# Mutations in a nanobody designed against nucleoside 2-deoxyribosyltransferase

The target was nucleoside 2-deoxyribosyltransferase, an enzyme that transfers deoxyribose between nucleobases. Its site for the nanobody comprised loops and neighbouring helices.

Target sequence: MAIIYIAGPMTGLKDFNRDSFYLAELALKEQGHEVRNPACLPTDWTRYEDYVEVSLVMLGQCEAAVFLPGSDKSKGAQIEKDLAERSGIPDHSQLLADVWDALNVAYIANKGVA

Starting nanobody: QVQLVESGGGLVQPGGRLRLSCAASGFTFDDFEIQWYRQSPGTERELVAAIYDDDDDADYGDSVKGRFTISRDNAKTTVYLEMNSLKPEDTATYYCSAAQYMIEYWGRGTQVTVSS

Here is the predicted structure of the unmutated complex.
Amino acid sequence: MAIIYIAGPMTGLKDFNRDSFYLAELALKEQGHEVRNPACLPTDWTRYEDYVEVSLVMLGQCEAAVFLPGSDKSKGAQIEKDLAERSGIPDHSQLLADVWDALNVAYIANKGVA
Amino acid sequence: QVQLVESGGGLVQPGGRLRLSCAASGFTFDDFEIQWYRQSPGTERELVAAIYDDDDDADYGDSVKGRFTISRDNAKTTVYLEMNSLKPEDTATYYCSAAQYMIEYWGRGTQVTVSS
Repeated sequence: MAIIYIAGPMTGLKDFNRDSFYLAELALKEQGHEVRNPACLPTDWTRYEDYVEVSLVMLGQCEAAVFLPGSDKSKGAQIEKDLAERSGIPDHSQLLADVWDALNVAYIANKGVA
Repeated sequence: QVQLVESGGGLVQPGGRLRLSCAASGFTFDDFEIQWYRQSPGTERELVAAIYDDDDDADYGDSVKGRFTISRDNAKTTVYLEMNSLKPEDTATYYCSAAQYMIEYWGRGTQVTVSS
């Protein structure tokens, strides 16, 4: 059992793509893992640095990270991926294999709504 | 203080071209994803183009693909929207947006009017 960070695109997506983050959370918890999920943070903070600081603490608590569809086009997710690599926190996105098609469907649906 | 200031809008004939600029200040520009949105009265805002890291990773709305090009100049903290082959349906207020995590900054918009 591990503590796993969930990273992925939020900006420009319907409801900050939170349904995708919670689907991944559910899948990981069903496998017996703990999660650190930034989608649980309040959406009304006004300083992005506050989100960064909390997300870095969350990532630092994790033994692995998973990256949702669209992470390659997300500056926030790429920053977290670089930090995870430098910190020895491996990418275990294969743990999302059973829900990957559903995650892609959600990403496409959320991307088309402004 | 965060600022996004759009410029370059105006009145243009169908088939014409315009170049919009969005000058940014007050935040770490390189870390943010930049988008152009547009809105006509009585409609919801529509994503026009997004640029993530550089010109090669841009996305476009279906109605503007092939006609509009987004680019960014991180040294000048400025984003551009080159608009070619303009149509009356491109008439809208165009907004620049910068976003990261659940933070979005917005400009005040610039009007583009395509009319004979």

Residues were numbered sequentially along each chain, without an antibody scheme. Initially, the binder's CDR3 lay against target residues including Met10, Phe16, Tyr48 and Tyr51, while CDR1 and CDR2 reached target Lys75. All structures were computed, and every outcome reflects a calculated assessment of the interface rather than a measurement.

## Round 1: Phe32Leu

Phe32 in CDR1, which rested against target Tyr48, became leucine. Predicted binding was weaker than for the starting design, which remained the incumbent. The variant could not be placed reliably, but an aromatic partner may suit that tyrosine better.

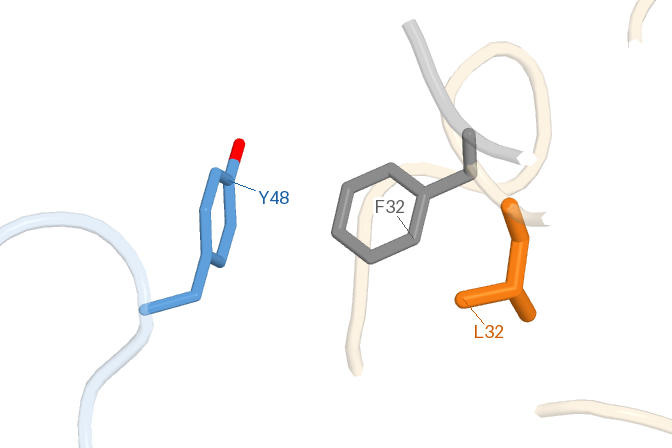
Phe32Leu beside target Tyr48, with the old side chain gray, the new one orange and target residues blue. The close-ups each come from a single predicted structure, whose polar contacts are dashed; the discussion ignores those that don't recur across predictions.

## Round 2: Asp31Glu/Glu33Gly

In CDR1, Asp31 grazed target Tyr48 and Lys75, while Glu33 hydrogen-bonded to target Thr11 and the Lys75 backbone. Mutating them to glutamate and glycine was predicted to impair binding. The pose was uncertain, and neither mutation's effect was isolated.

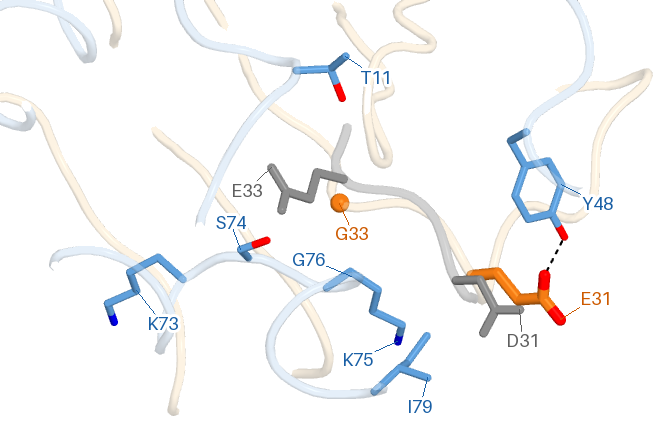
Asp31Glu/Glu33Gly near target Thr11, Tyr48 and Lys75.

## Round 3: Tyr101Val

Valine replaced CDR3 Tyr101, which contacted target Tyr51, Val52 and Ser55 and hydrogen-bonded to Glu80. This was predicted to destabilize the complex. No dependable pose emerged; a short, branched side chain may substitute poorly for a flat ring.

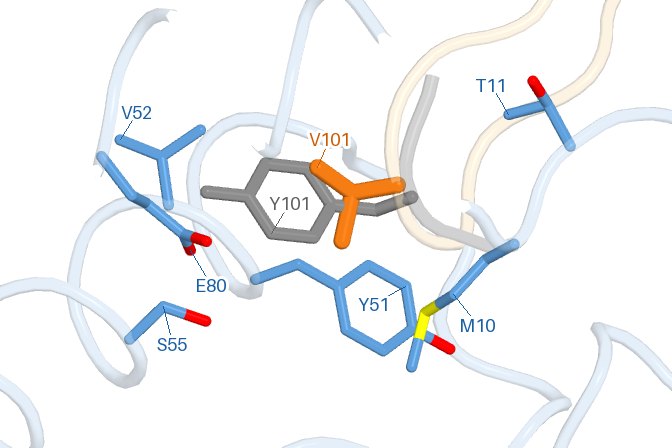
Tyr101Val laid onto the earlier pose, near target Tyr51, Val52, Ser55 and Glu80.

## Round 4: Tyr101Asn/Ile103Gln

Binder Tyr101 became asparagine, and Ile103, which lay against target Thr46, Arg47, Tyr48 and Tyr51, became glutamine. Predicted binding was much weaker. The arrangement was unresolved, though two polar amides plausibly matched this tyrosine-lined surface poorly.

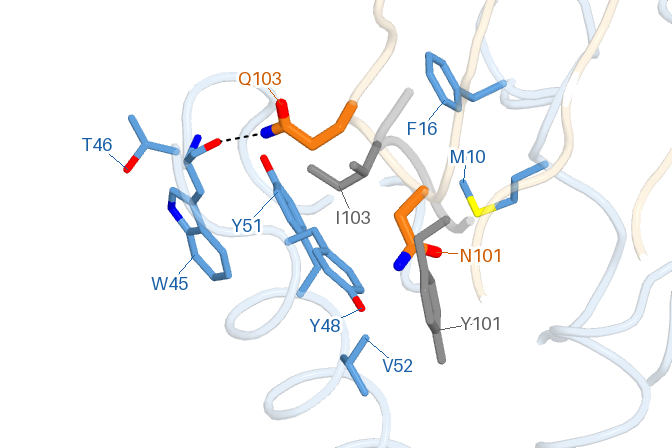
Tyr101Asn/Ile103Gln near target Met10, Thr46, Tyr48 and Tyr51.

## Round 5: Glu33Leu

Leucine replaced binder Glu33, the hydrogen-bonding partner of target Thr11 and Lys75. The mutation was predicted to strengthen binding and entered the incumbent.

Leu33 lay against target Thr11 in a shifted pose. Binder Tyr101 gained contacts with target Met10 and Tyr48 and a backbone hydrogen bond to Thr11. In CDR1, Thr28 and Phe32 lost their interactions with target Tyr48, and Asp30 its bond to target Lys75. Closer CDR3 packing may have outweighed these losses, and leucine may be cheaper to bury than a carboxylate.

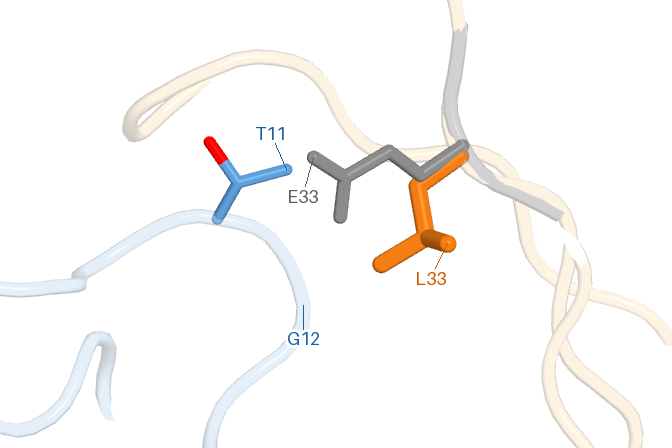
Glu33Leu near target Thr11 and Gly12, with the old binder laid onto the new pose.

## Round 6: Asp54Val

Asp54 in CDR2, which had no consistent target contact, became valine. Binding was predicted to weaken sharply. The variant lacked a trustworthy pose, and the incumbent's contacts did not explain the loss.

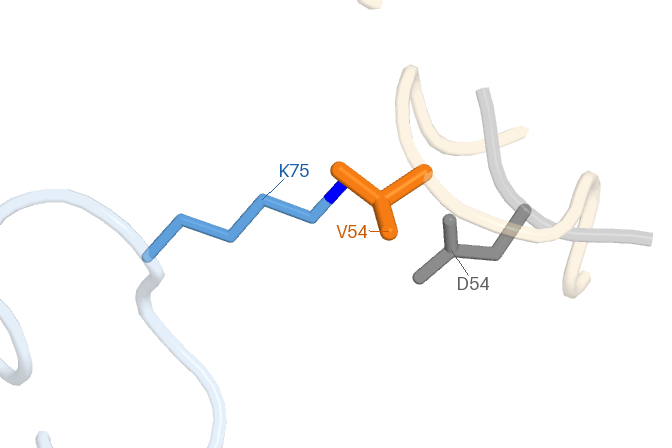
Asp54Val laid onto the earlier pose, near target Lys75.

## Round 7: Gln100Phe

Phenylalanine replaced CDR3 Gln100, which leaned on target Tyr48. The change was predicted to destabilize the complex greatly. Without a reliable structure, crowding by the rigid ring was only a possible explanation.

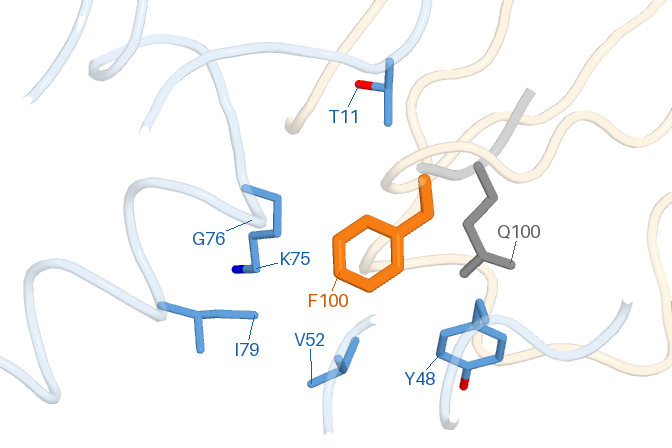
Gln100Phe near target Thr11, Tyr48 and Lys75.

## Round 8: Tyr101His

Binder Tyr101 now touched target Met10, Tyr48 and Tyr51, with a hydrogen bond to Ser55 and a backbone hydrogen bond to Thr11. With histidine there, predicted binding was much stronger, and the variant became the incumbent. His101 kept all of these interactions except the bond to target Ser55. Its smaller ring may have fitted more comfortably while preserving flat packing, although no added contact accounted for the gain.

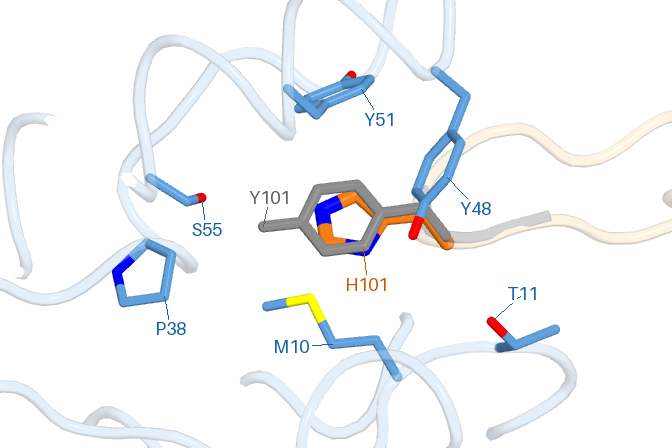
Tyr101His among target Met10, Thr11, Tyr48, Tyr51 and Ser55.

## Round 9: Ile103Val

Binder Ile103, spanning target Thr46, Arg47, Tyr48 and Tyr51, was shortened to valine. This was predicted to impair binding severely. Val103 no longer reached target Arg47, and binder His101 lost target Tyr48. Binder Asp31 and Phe32 engaged that tyrosine, and Gln100 hydrogen-bonded to target Thr11, but these gains apparently could not replace the fuller packing of isoleucine.

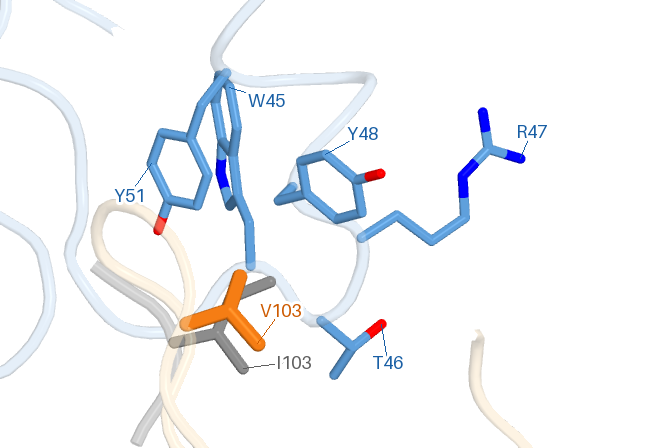
Ile103Val against target Thr46, Arg47, Tyr48 and Tyr51.

## Round 10: Gln35Thr/His101Ile

Threonine replaced binder Gln35, which touched target Gly12 and hydrogen-bonded to its backbone, and isoleucine replaced His101 beside target Met10, Tyr48 and Tyr51. Predicted binding was far weaker. The pose moved, Thr35 made no lasting contact, and Ile101 lost target Met10 while retaining the other partners. Either the shorter reach at 35 or the missing ring at 101 could have been responsible.

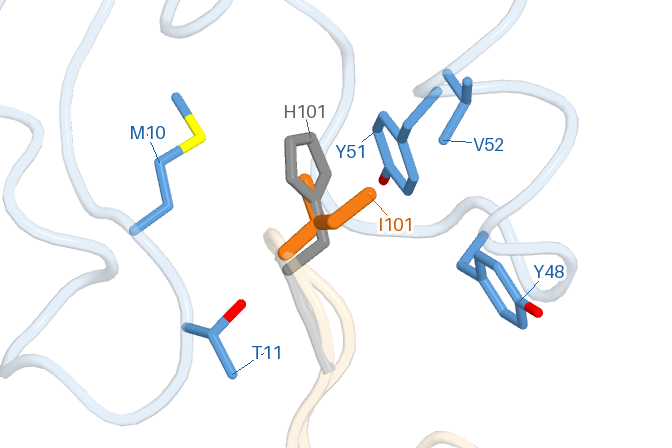
His101Ile near target Met10, Thr11, Tyr48 and Tyr51.

## Round 11: Glu104Leu

CDR3 Glu104, which lay against target Phe16, became leucine. The mutation was predicted to weaken binding greatly. No credible pose was obtained; despite its aromatic neighbour, this position may need a polar tip facing solvent.

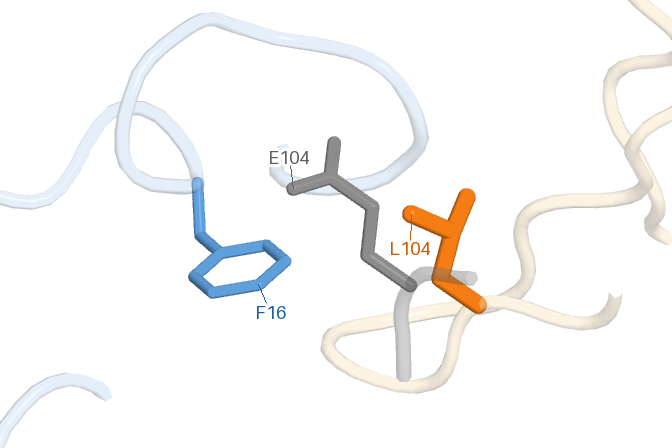
Glu104Leu beside target Phe16.

## Round 12: Leu33Lys/Asp53Tyr

Binder Leu33 touched target Thr11, and Asp53 in CDR2 formed a salt bridge with target Lys75. Substituting lysine and tyrosine, respectively, was predicted to destabilize the complex. Both kept their partners, but packing replaced the salt bridge, and binder His101 lost target Met10. A more positive binder surface near the target lysine may have been unfavorable.

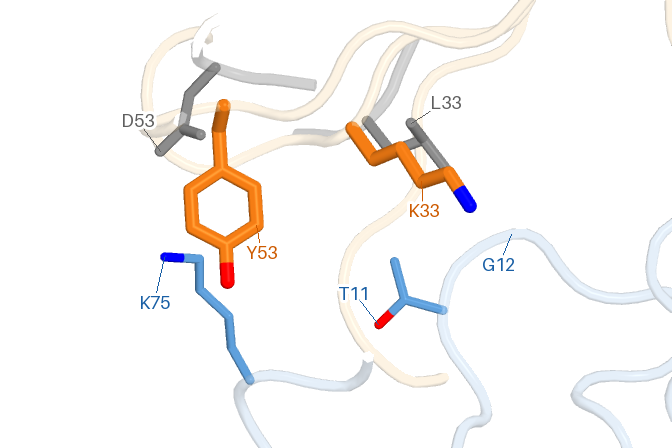
Leu33Lys/Asp53Tyr near target Thr11, Gly12 and Lys75.

## Round 13: His101Trp

Tryptophan replaced binder His101, which sat among target Met10, Tyr48 and Tyr51. Predicted binding was weaker. Trp101 kept target Tyr51 and the backbone bond to Thr11 but exchanged Met10 and Tyr48 for Val52 and Ser55, while binder Asp31 and Phe32 picked up target Tyr48. The larger ring probably could not occupy histidine's niche.

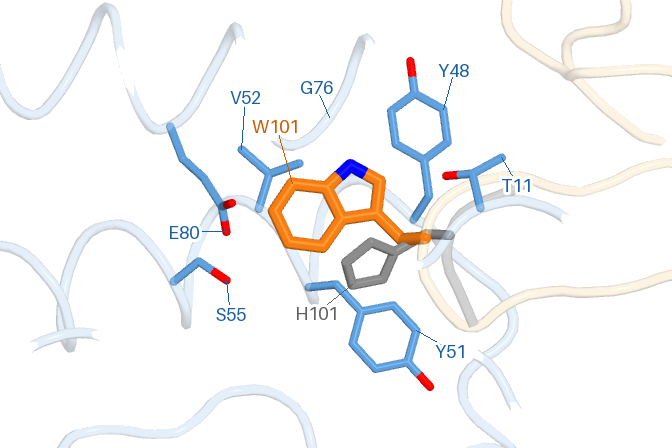
His101Trp near target Tyr48, Tyr51, Val52 and Ser55.

## Round 14: Ile103Gln

Binder Ile103, still against target Thr46, Arg47, Tyr48 and Tyr51, became glutamine, this time alone. The complex was predicted to be strongly destabilized. Its geometry was uncertain, but together with the valine result this suggested a need for both hydrophobicity and sufficient bulk.

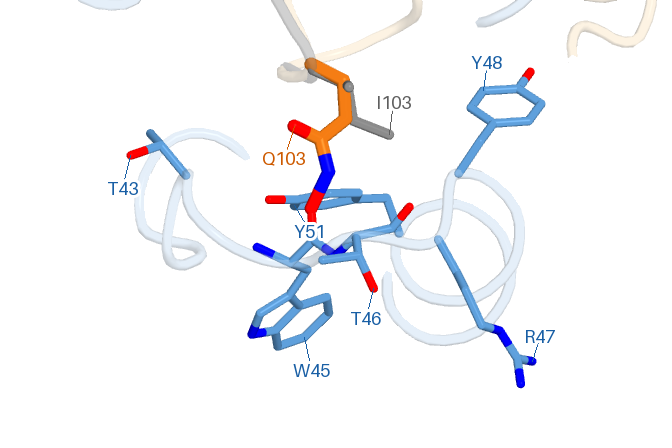
Ile103Gln near target Thr46, Arg47, Tyr48 and Tyr51.

## Round 15: Ala99Ser

Serine replaced CDR3 Ala99, which only brushed target Thr11 and Gly12. Predicted binding was essentially unchanged, so alanine stayed. Ser99 hydrogen-bonded to the backbone of target Gly12, perhaps merely repaying the cost of removing water from its hydroxyl.

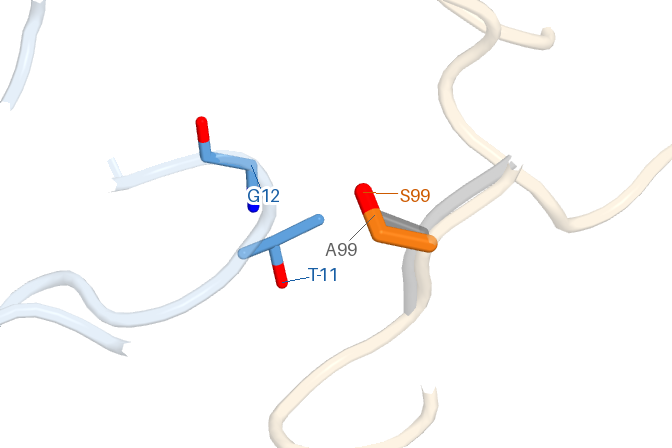
Ala99Ser beside target Thr11 and Gly12.

## Round 16: Asp53Glu/Glu104Gln

Binder Asp53, salt-bridged to target Lys75, became glutamate, and Glu104, against target Phe16, became glutamine. The pair was predicted to improve binding and was retained. Glu53 only skimmed target Lys75, Gln104 kept target Phe16, and binder His101 lost target Met10. These contacts did not explain the gain. A neutral but polar residue at 104 may have helped, though neither mutation was tested alone.

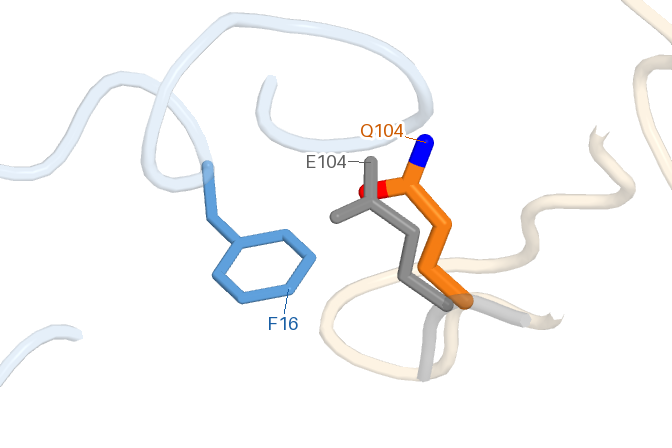
Glu104Gln beside target Phe16.

## The design carrying Glu33Leu/Asp53Glu/Tyr101His/Glu104Gln

The best design combined the mutations from rounds 5, 8 and 16. Its interface was modelled with confidence, and its predicted binding was much stronger than that of the starting nanobody.

Final sequence: QVQLVESGGGLVQPGGRLRLSCAASGFTFDDFLIQWYRQSPGTERELVAAIYEDDDDADYGDSVKGRFTISRDNAKTTVYLEMNSLKPEDTATYYCSAAQHMIQYWGRGTQVTVSS

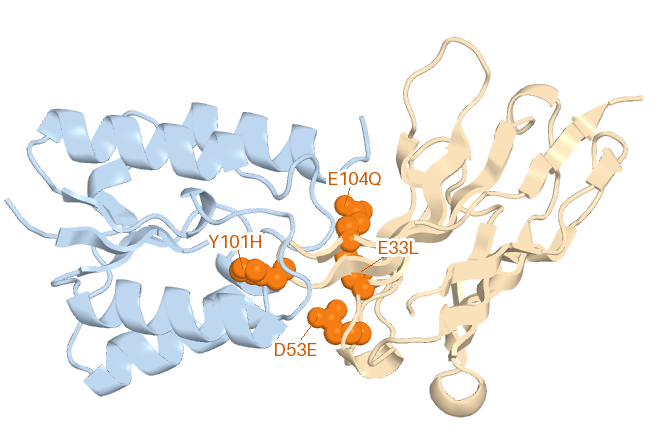
The whole final complex, with the target pale blue, the binder pale orange and side chains differing from the start as orange spheres.

## What the predictions favored

CDR3 carried much of the modelled interface. The predictions favored a compact ring, histidine, at binder position 101 and the hydrophobic bulk of isoleucine at 103, both against target Tyr48 and Tyr51. Polar side chains were preferred at 100 and 104, beside target Tyr48 and Phe16. Binder Met102 contacted target Met10, Phe16, Leu41 and Tyr51 but was never varied.

Around this core, the favored design placed Leu33 against target Thr11, Gln35 at the backbone of target Gly12, and framework Leu47 against target Gly112. Its CDR2 stayed acidic, with Asp54 and Asp59 finally forming salt bridges to target Lys75 and Lys111, respectively.

The predictions argued against leucine at binder position 32, valine at 54, branched or oversized residues at 101, and smaller or polar residues at 103. They also disfavored phenylalanine at 100 and leucine at 104: an aromatic neighbour on the target was not sufficient reason to make a polar binder residue hydrophobic.